# Minibinder design against a DUF1349 domain-containing protein

The target is a DUF1349 domain-containing protein.

Target sequence: MIKATDFYWINEPQNWSREGGALSVTTDEKTDFWNKTWYGFERFSGHFFGIDVTGDFTFQVKVRAGFSALYDQAGVMFLADQNHWLKAGVELNDGAPAIGSVLTINHSDWATGIFPDGVEAFSMRLTRKGENLRLQYSTDGKNWPLLRLAHFPTFKKYAVGVMCCTPERGGLSVQFEDLWLTAAIDKDLHDLS

Starting binder sequence: MDPFSDAQDAAREQGGEWLIIDLEQLADNFWKVTLVNMDDSDDEIEYYLTLDDDGDTYLEKID

Backbone model:
Amino acid sequence: MIKATDFYWINEPQNWSREGGALSVTTDEKTDFWNKTWYGFERFSGHFFGIDVTGDFTFQVKVRAGFSALYDQAGVMFLADQNHWLKAGVELNDGAPAIGSVLTINHSDWATGIFPDGVEAFSMRLTRKGENLRLQYSTDGKNWPLLRLAHFPTFKKYAVGVMCCTPERGGLSVQFEDLWLTAAIDKDLHDLS
Amino acid sequence: MDPFSDAQDAAREQGGEWLIIDLEQLADNFWKVTLVNMDDSDDEIEYYLTLDDDGDTYLEKID
């Protein structure tokens, strides 16, 4: 049985609170998750608040953030260790929000897509089913486009949760609300409800 | 718009932040929702959640 008190921080931010039904975070300076690709560096300083899991699951969360600087980002993260993880969410690129993901199996694999301007809140949904990760997002709570389908190697234990970071600054305000962690949803891959 | 957020809102009135940990569909438009208090793992709430034809949510706490 998953217990909420098993939630923990990796790289706990200096400023956070849980009030009014939301986890509120202010990001620390120059925080990031990245392994090598293109830039050559390895960073594991981003903020993660999550829980250990051992099997199949669906994790879902609603996110609000005031994205304003290059690479400001917030969303979900799934990890086995610092060399094996998936992060996903909205990230500010070239002055515009982008929906994207980074799958890291020793090296980071970054995919990005267009995200609408003016969205106040978005939701992320991550499902593990066997060695498959199904990643979806929503801007209306009803339609859940597929963002990524990926293989992820089997480990004894994983963590899943929310993440945020600001690689080029600090002080991004992020709110995470309406958390779910349930058994994996049993919907066909193209059932985007 | 998300009917399950109504269950989280109801639980939140008791204080704290609540995680949905189970969502069992029992019939069309009828679920059992289990939530746990993120600050107290012994504090769980279950609701029956019904959606009517007008889209209104009805919650019944399970003792």

All structures and binding outcomes here are computational predictions, and none has been measured.

## Round 1

Q: What does leucine in place of Asp2, in a binder loop, do?

A: The design ranks worse. The mutation trades a negative charge for a hydrophobic side chain, but neither version has a reliably predicted position on the target, so contacts cannot explain the result.

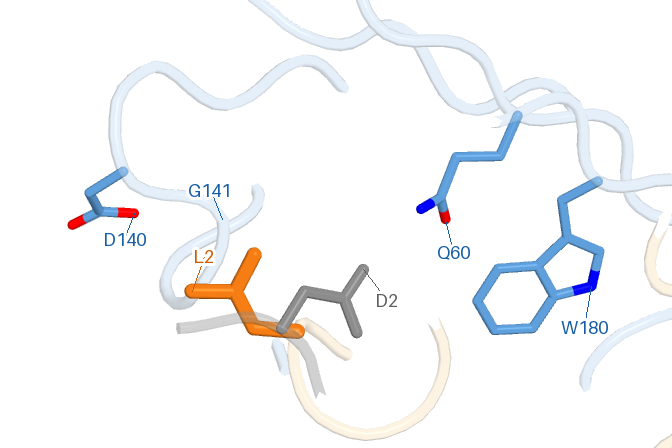
Leucine in place of binder Asp2 near target Gln60, Asp140, Gly141 and Trp180, with the old side chain gray, the new one orange and target residues blue. Here and below, any dashes link polar atoms that lie close in one sampled model; the text follows the consensus of the predictions, so the two can differ.

## Round 2

Q: How does phenylalanine in place of Ser5, in the binder's first helix, fare?

A: It is predicted to impair binding. A large aromatic ring replaces a small polar group, and the binder's placement remains uncertain.

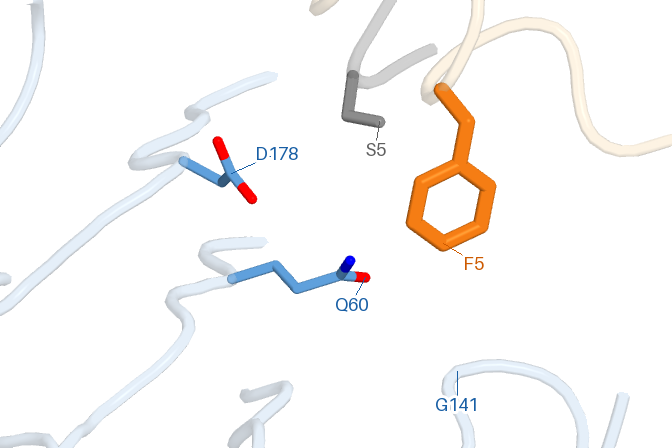
Phenylalanine in place of binder Ser5, with target Gln60, Gly141 and Asp178.

## Round 3

Q: What happens with lysine in place of Ile20, in the binder's first strand?

A: Predicted affinity decreases. Branched, hydrophobic isoleucine suits strands well, so a flexible, charged replacement may fit less comfortably, though there are no trustworthy contacts to check.

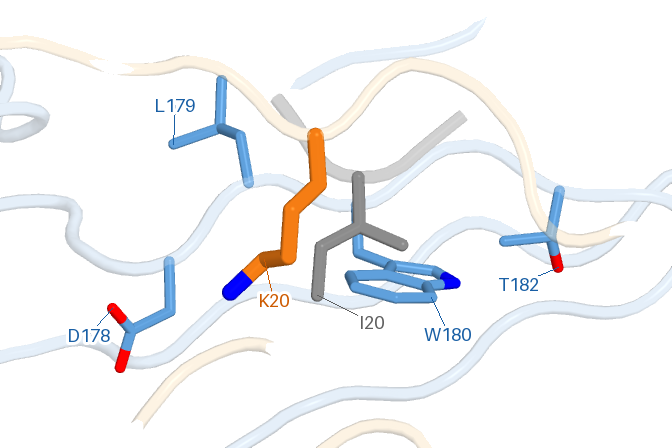
Lysine in place of binder Ile20, with target Asp178, Leu179, Trp180 and Thr182.

## Round 4

Q: What about tryptophan in place of Val36, in the binder's second strand?

A: This mutation is expected to hurt. Tryptophan needs far more room than valine, but without a settled binding position, crowding is only a guess.

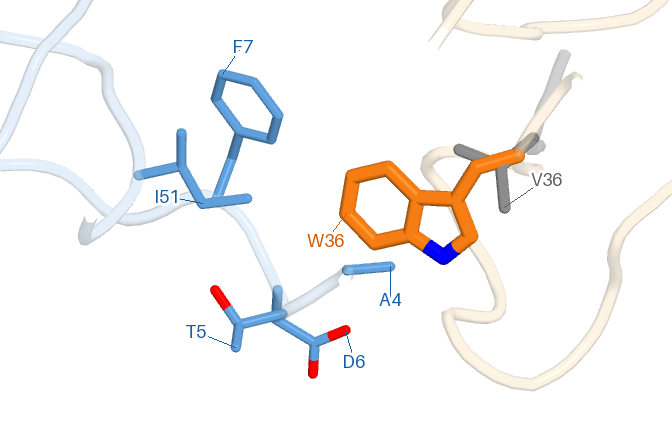
Tryptophan in place of binder Val36, with target Ala4, Thr5, Asp6, Phe7 and Ile51.

## Round 5

Q: How does leucine in place of Asp39, in a binder loop, compare?

A: The design is predicted to bind worse. The loop loses a negative charge, and neither model is dependable enough to show a partner for it.

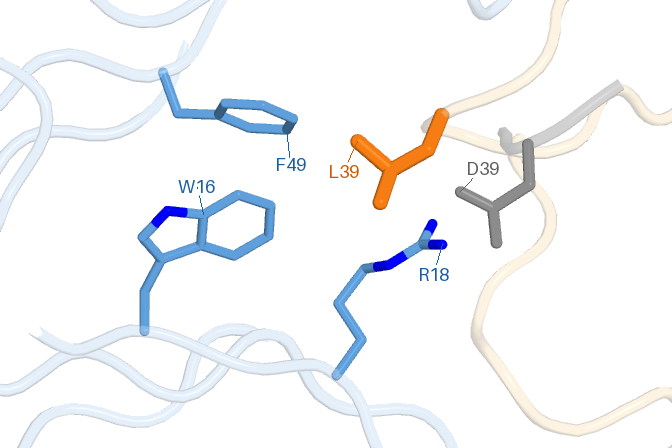
Leucine in place of binder Asp39, with target Trp16, Arg18 and Phe49.

## Round 6

Q: What follows from leucine in place of Met38, in the same loop?

A: The ranking is about the same, and the parent sequence is kept. These hydrophobic residues are similar in size, and the docking stays unresolved with either.

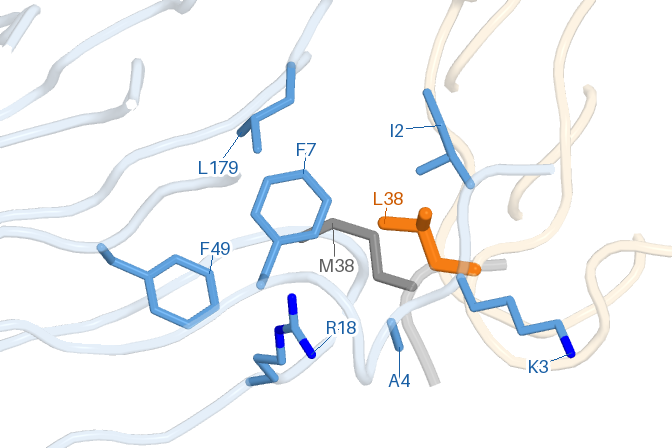
Leucine in place of binder Met38, with target Ile2, Lys3, Ala4, Phe7, Arg18, Phe49 and Leu179.

## Round 7

Q: What is the effect of leucine in place of Arg12, in the binder's first helix?

A: Predicted affinity falls. Leucine cannot form arginine's salt bridges or side-chain hydrogen bonds, but the models are too uncertain to identify a lost interaction.

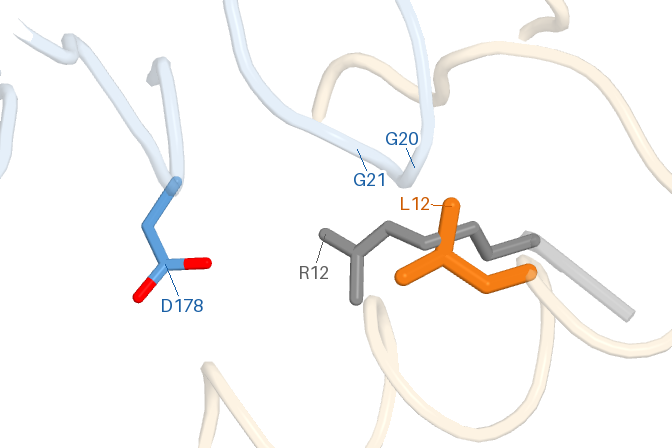
Leucine in place of binder Arg12, with target Gly20, Gly21 and Asp178.

## Round 8

Q: How does the binder fare with leucine in place of Ile20?

A: It ranks worse, again with no clear placement. Leucine is also hydrophobic but branches farther from the backbone, which suggests that shape matters here.

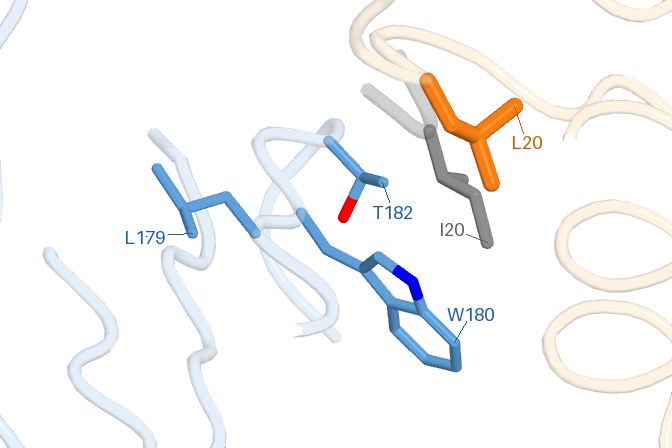
Leucine in place of binder Ile20, with target Leu179, Trp180 and Thr182.

## Round 9

Q: And glutamine in place of binder Ile20?

A: This is predicted to impair binding, and no reliable contacts emerge. Charged, hydrophobic and neutral polar replacements all trail isoleucine. Each lacks its branch at the beta carbon, a feature that may help hold the strand extended.

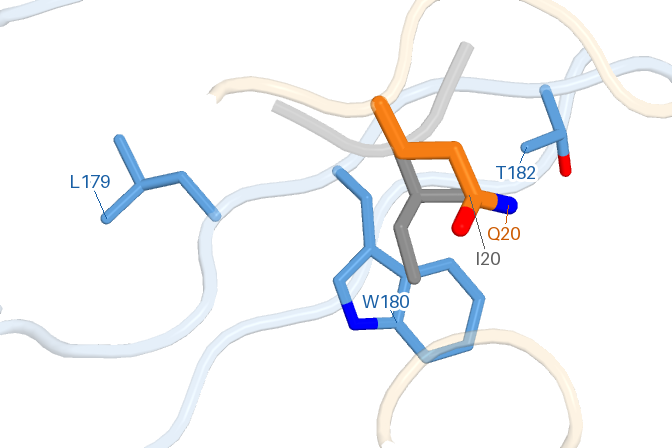
Glutamine in place of binder Ile20, with target Leu179, Trp180 and Thr182.

## Round 10

Q: What does serine in place of binder Asp2 change?

A: Predicted binding is essentially unchanged, so the parent sequence stays. The docking is still uncertain, but the contrast with leucine suggests that a small polar residue matters more here than a charge.

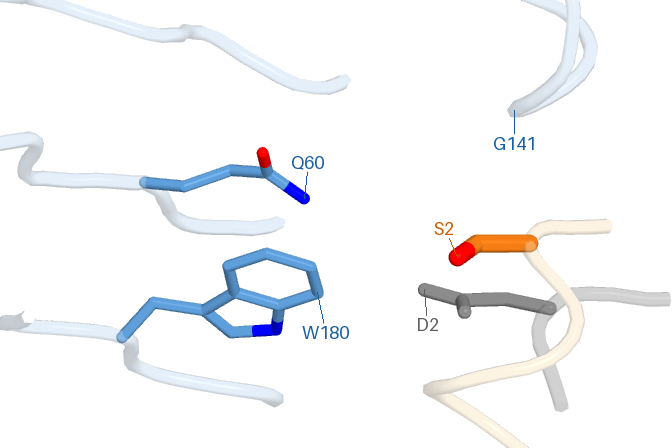
Serine in place of binder Asp2, with target Gln60, Gly141 and Trp180.

## Round 11

Q: What comes of glutamate in place of Gln8, in the binder's first helix?

A: It is expected to hurt. The side chain keeps its shape but gains a negative charge and loses its hydrogen-bond donor. Neither model establishes what it touches.

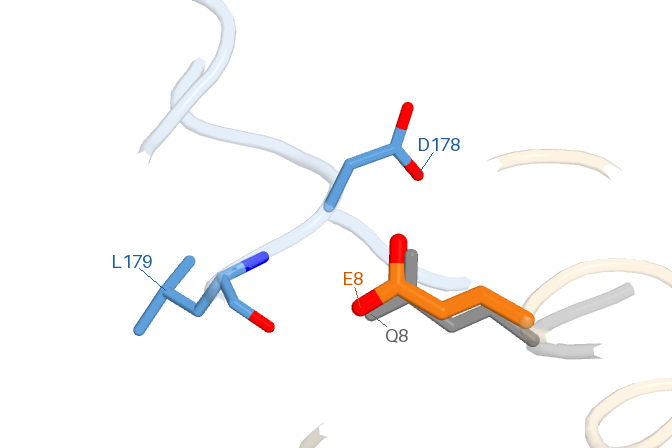
Glutamate in place of binder Gln8, with target Asp178 and Leu179.

## Round 12

Q: What happens with phenylalanine in place of Glu17, in a binder loop?

A: The design ranks far better and becomes the parent sequence. With glutamate, the binder has no well-defined place on the target. Now Phe17 rests against target Arg18, Gly21, Ala22, Leu23 and Leu179, mostly loop residues.

The leucines and alanine offer nonpolar surface, while glycine lets a ring approach the backbone closely. Phenylalanine probably anchors the binder by covering this patch, where burying a charged glutamate would be costly.

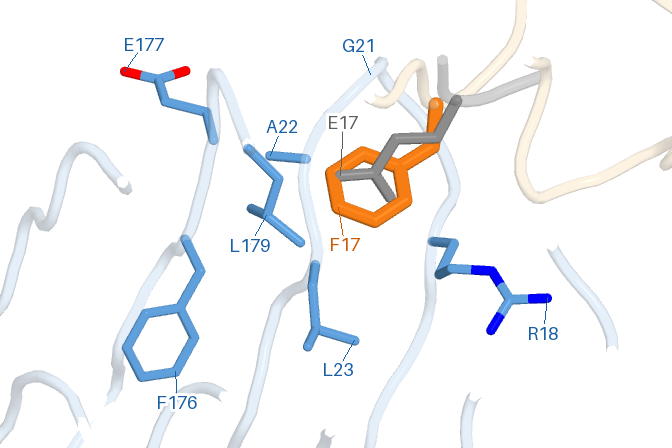
Phenylalanine in place of binder Glu17, with target Arg18, Gly21, Ala22, Leu23, Phe176, Glu177 and Leu179.

## Round 13

Q: How does phenylalanine in place of binder Gln8 fare?

A: Predicted affinity increases, and the mutation joins Phe17 in the parent sequence. Gln8 packs against target Asp178 and hydrogen-bonds to the backbone of Asp178 and Leu179. Phe8 gives up that bonding but lies against Asp178, Leu179 and Trp180, where a target loop enters a strand.

The broader nonpolar contact appears to outweigh the lost hydrogen bonds, which are often worth little when water can supply them too.

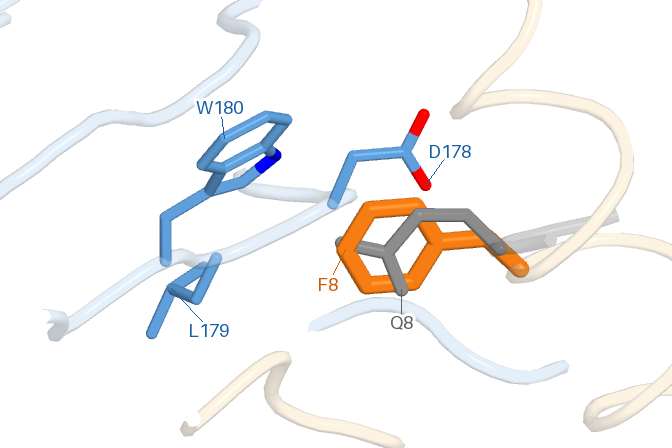
Phenylalanine in place of binder Gln8, with target Asp178, Leu179 and Trp180.

## Round 14

Q: What does isoleucine in place of binder Met38 do?

A: It is predicted to improve binding and is carried forward. Met38 touches target Ala4, Phe7 and Phe49, and its backbone hydrogen-bonds to Arg18. Ile38 keeps Ala4 and Phe7, loses the Phe49 and Arg18 interactions, and adds packing against Ile2 and Lys3, plus a hydrogen bond between its backbone and Ala4's. Elsewhere, binder Leu19 loses contact with target Trp180, and binder Ile21 with target Ile2.

The stiffer, beta-branched side chain may seat this loop better against the target's N-terminal segment. Leucine made little difference in round 6, but it was tried on a different parent sequence, so the comparison is indirect.

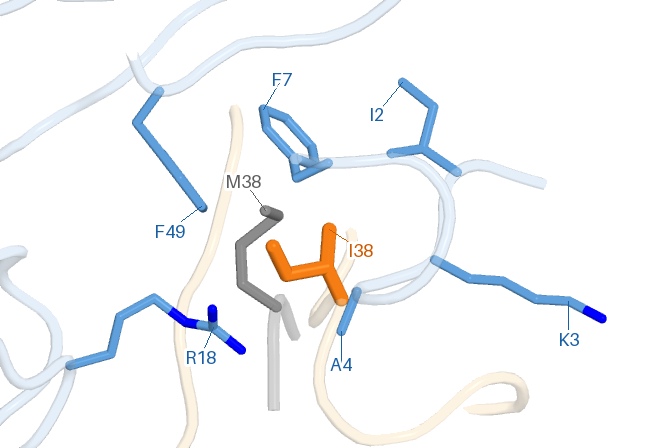
Isoleucine in place of binder Met38, with target Ile2, Lys3, Ala4, Phe7, Arg18 and Phe49.

## Round 15

Q: What is the result of serine in place of binder Phe8?

A: The design is predicted to bind worse, so Phe8 stays. Serine still touches target Asp178 but no longer reaches Leu179 or Trp180. Binder Ser5 gains a hydrogen bond to Asp178 and binder Arg12 meets target Gly20, while binder Asp9 comes close to the like-charged Asp178.

The lost packing, perhaps with that repulsion, seems to outweigh the gains. Both serine and glutamine trail the aromatic ring here.

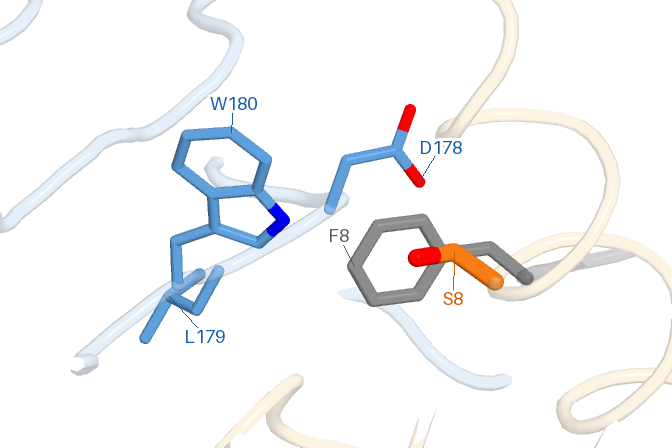
Serine in place of binder Phe8, with target Asp178, Leu179 and Trp180.

## Round 16

Q: How about leucine in place of Phe4, in the binder's first helix?

A: It ranks worse, and Phe4 is retained. Both side chains pack against target Trp180, so the contacts alone do not explain the difference. A flat ring may fit tryptophan better than the smaller leucine does.

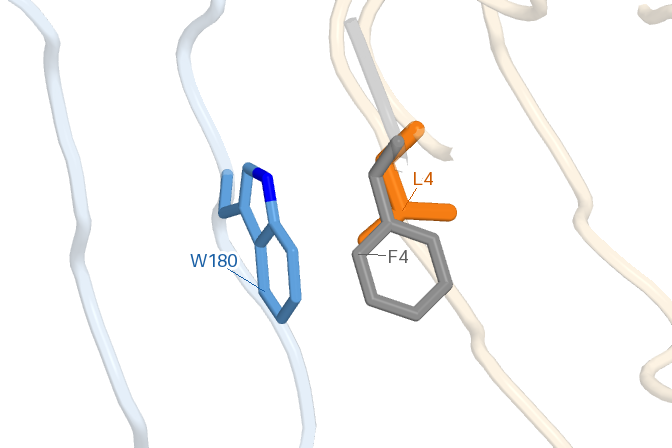
Leucine in place of binder Phe4, with target Trp180.

## What this target wants from a binder

The best design carries Phe8, Phe17 and Ile38. It ranks far better than the start, and its interface is predicted with confidence.

Final binder sequence: MDPFSDAFDAAREQGGFWLIIDLEQLADNFWKVTLVNIDDSDDEIEYYLTLDDDGDTYLEKID

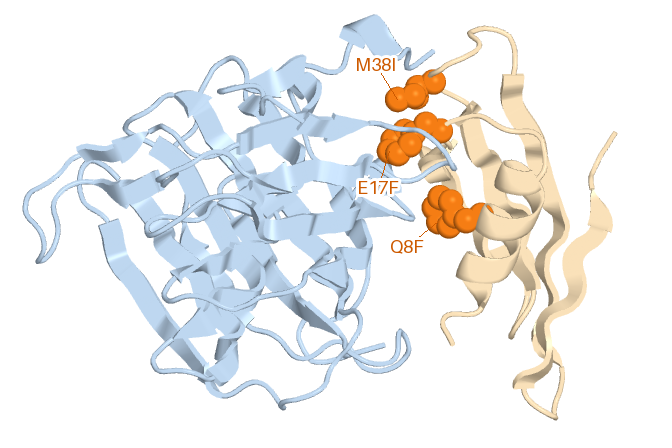
The final complex, with the target pale blue, the binder pale orange and side chains that differ from the start as orange spheres.

The predictions favor hydrophobic side chains at particular sites. Binder Phe17, the source of the large gain, covers the patch around target Gly21, Ala22, Leu23 and Leu179. Aromatic rings at binder positions 4 and 8 meet target Trp180, while binder Ile38 fits against target Ile2, Lys3, Ala4 and Phe7.

They also favor keeping binder Ile20, which packs against target Trp180 and hydrogen-bonds, backbone to backbone, with Leu179 and Leu181. Binder Arg12 and Asp39 form salt bridges with target Asp178 and Arg18, respectively. These final contacts may explain why replacing those residues ranks worse, although the replacements were tried before the binder had a dependable placement.

The predictions argue against glutamate at binder position 17, polar residues at 8, and leucine at 4. More tentatively, they disfavor leucine at 2, 12 and 39, phenylalanine at 5, tryptophan at 36, and replacing isoleucine at 20. Added hydrophobic surface is expected to help where the target offers a matching patch and no useful charge pair is sacrificed.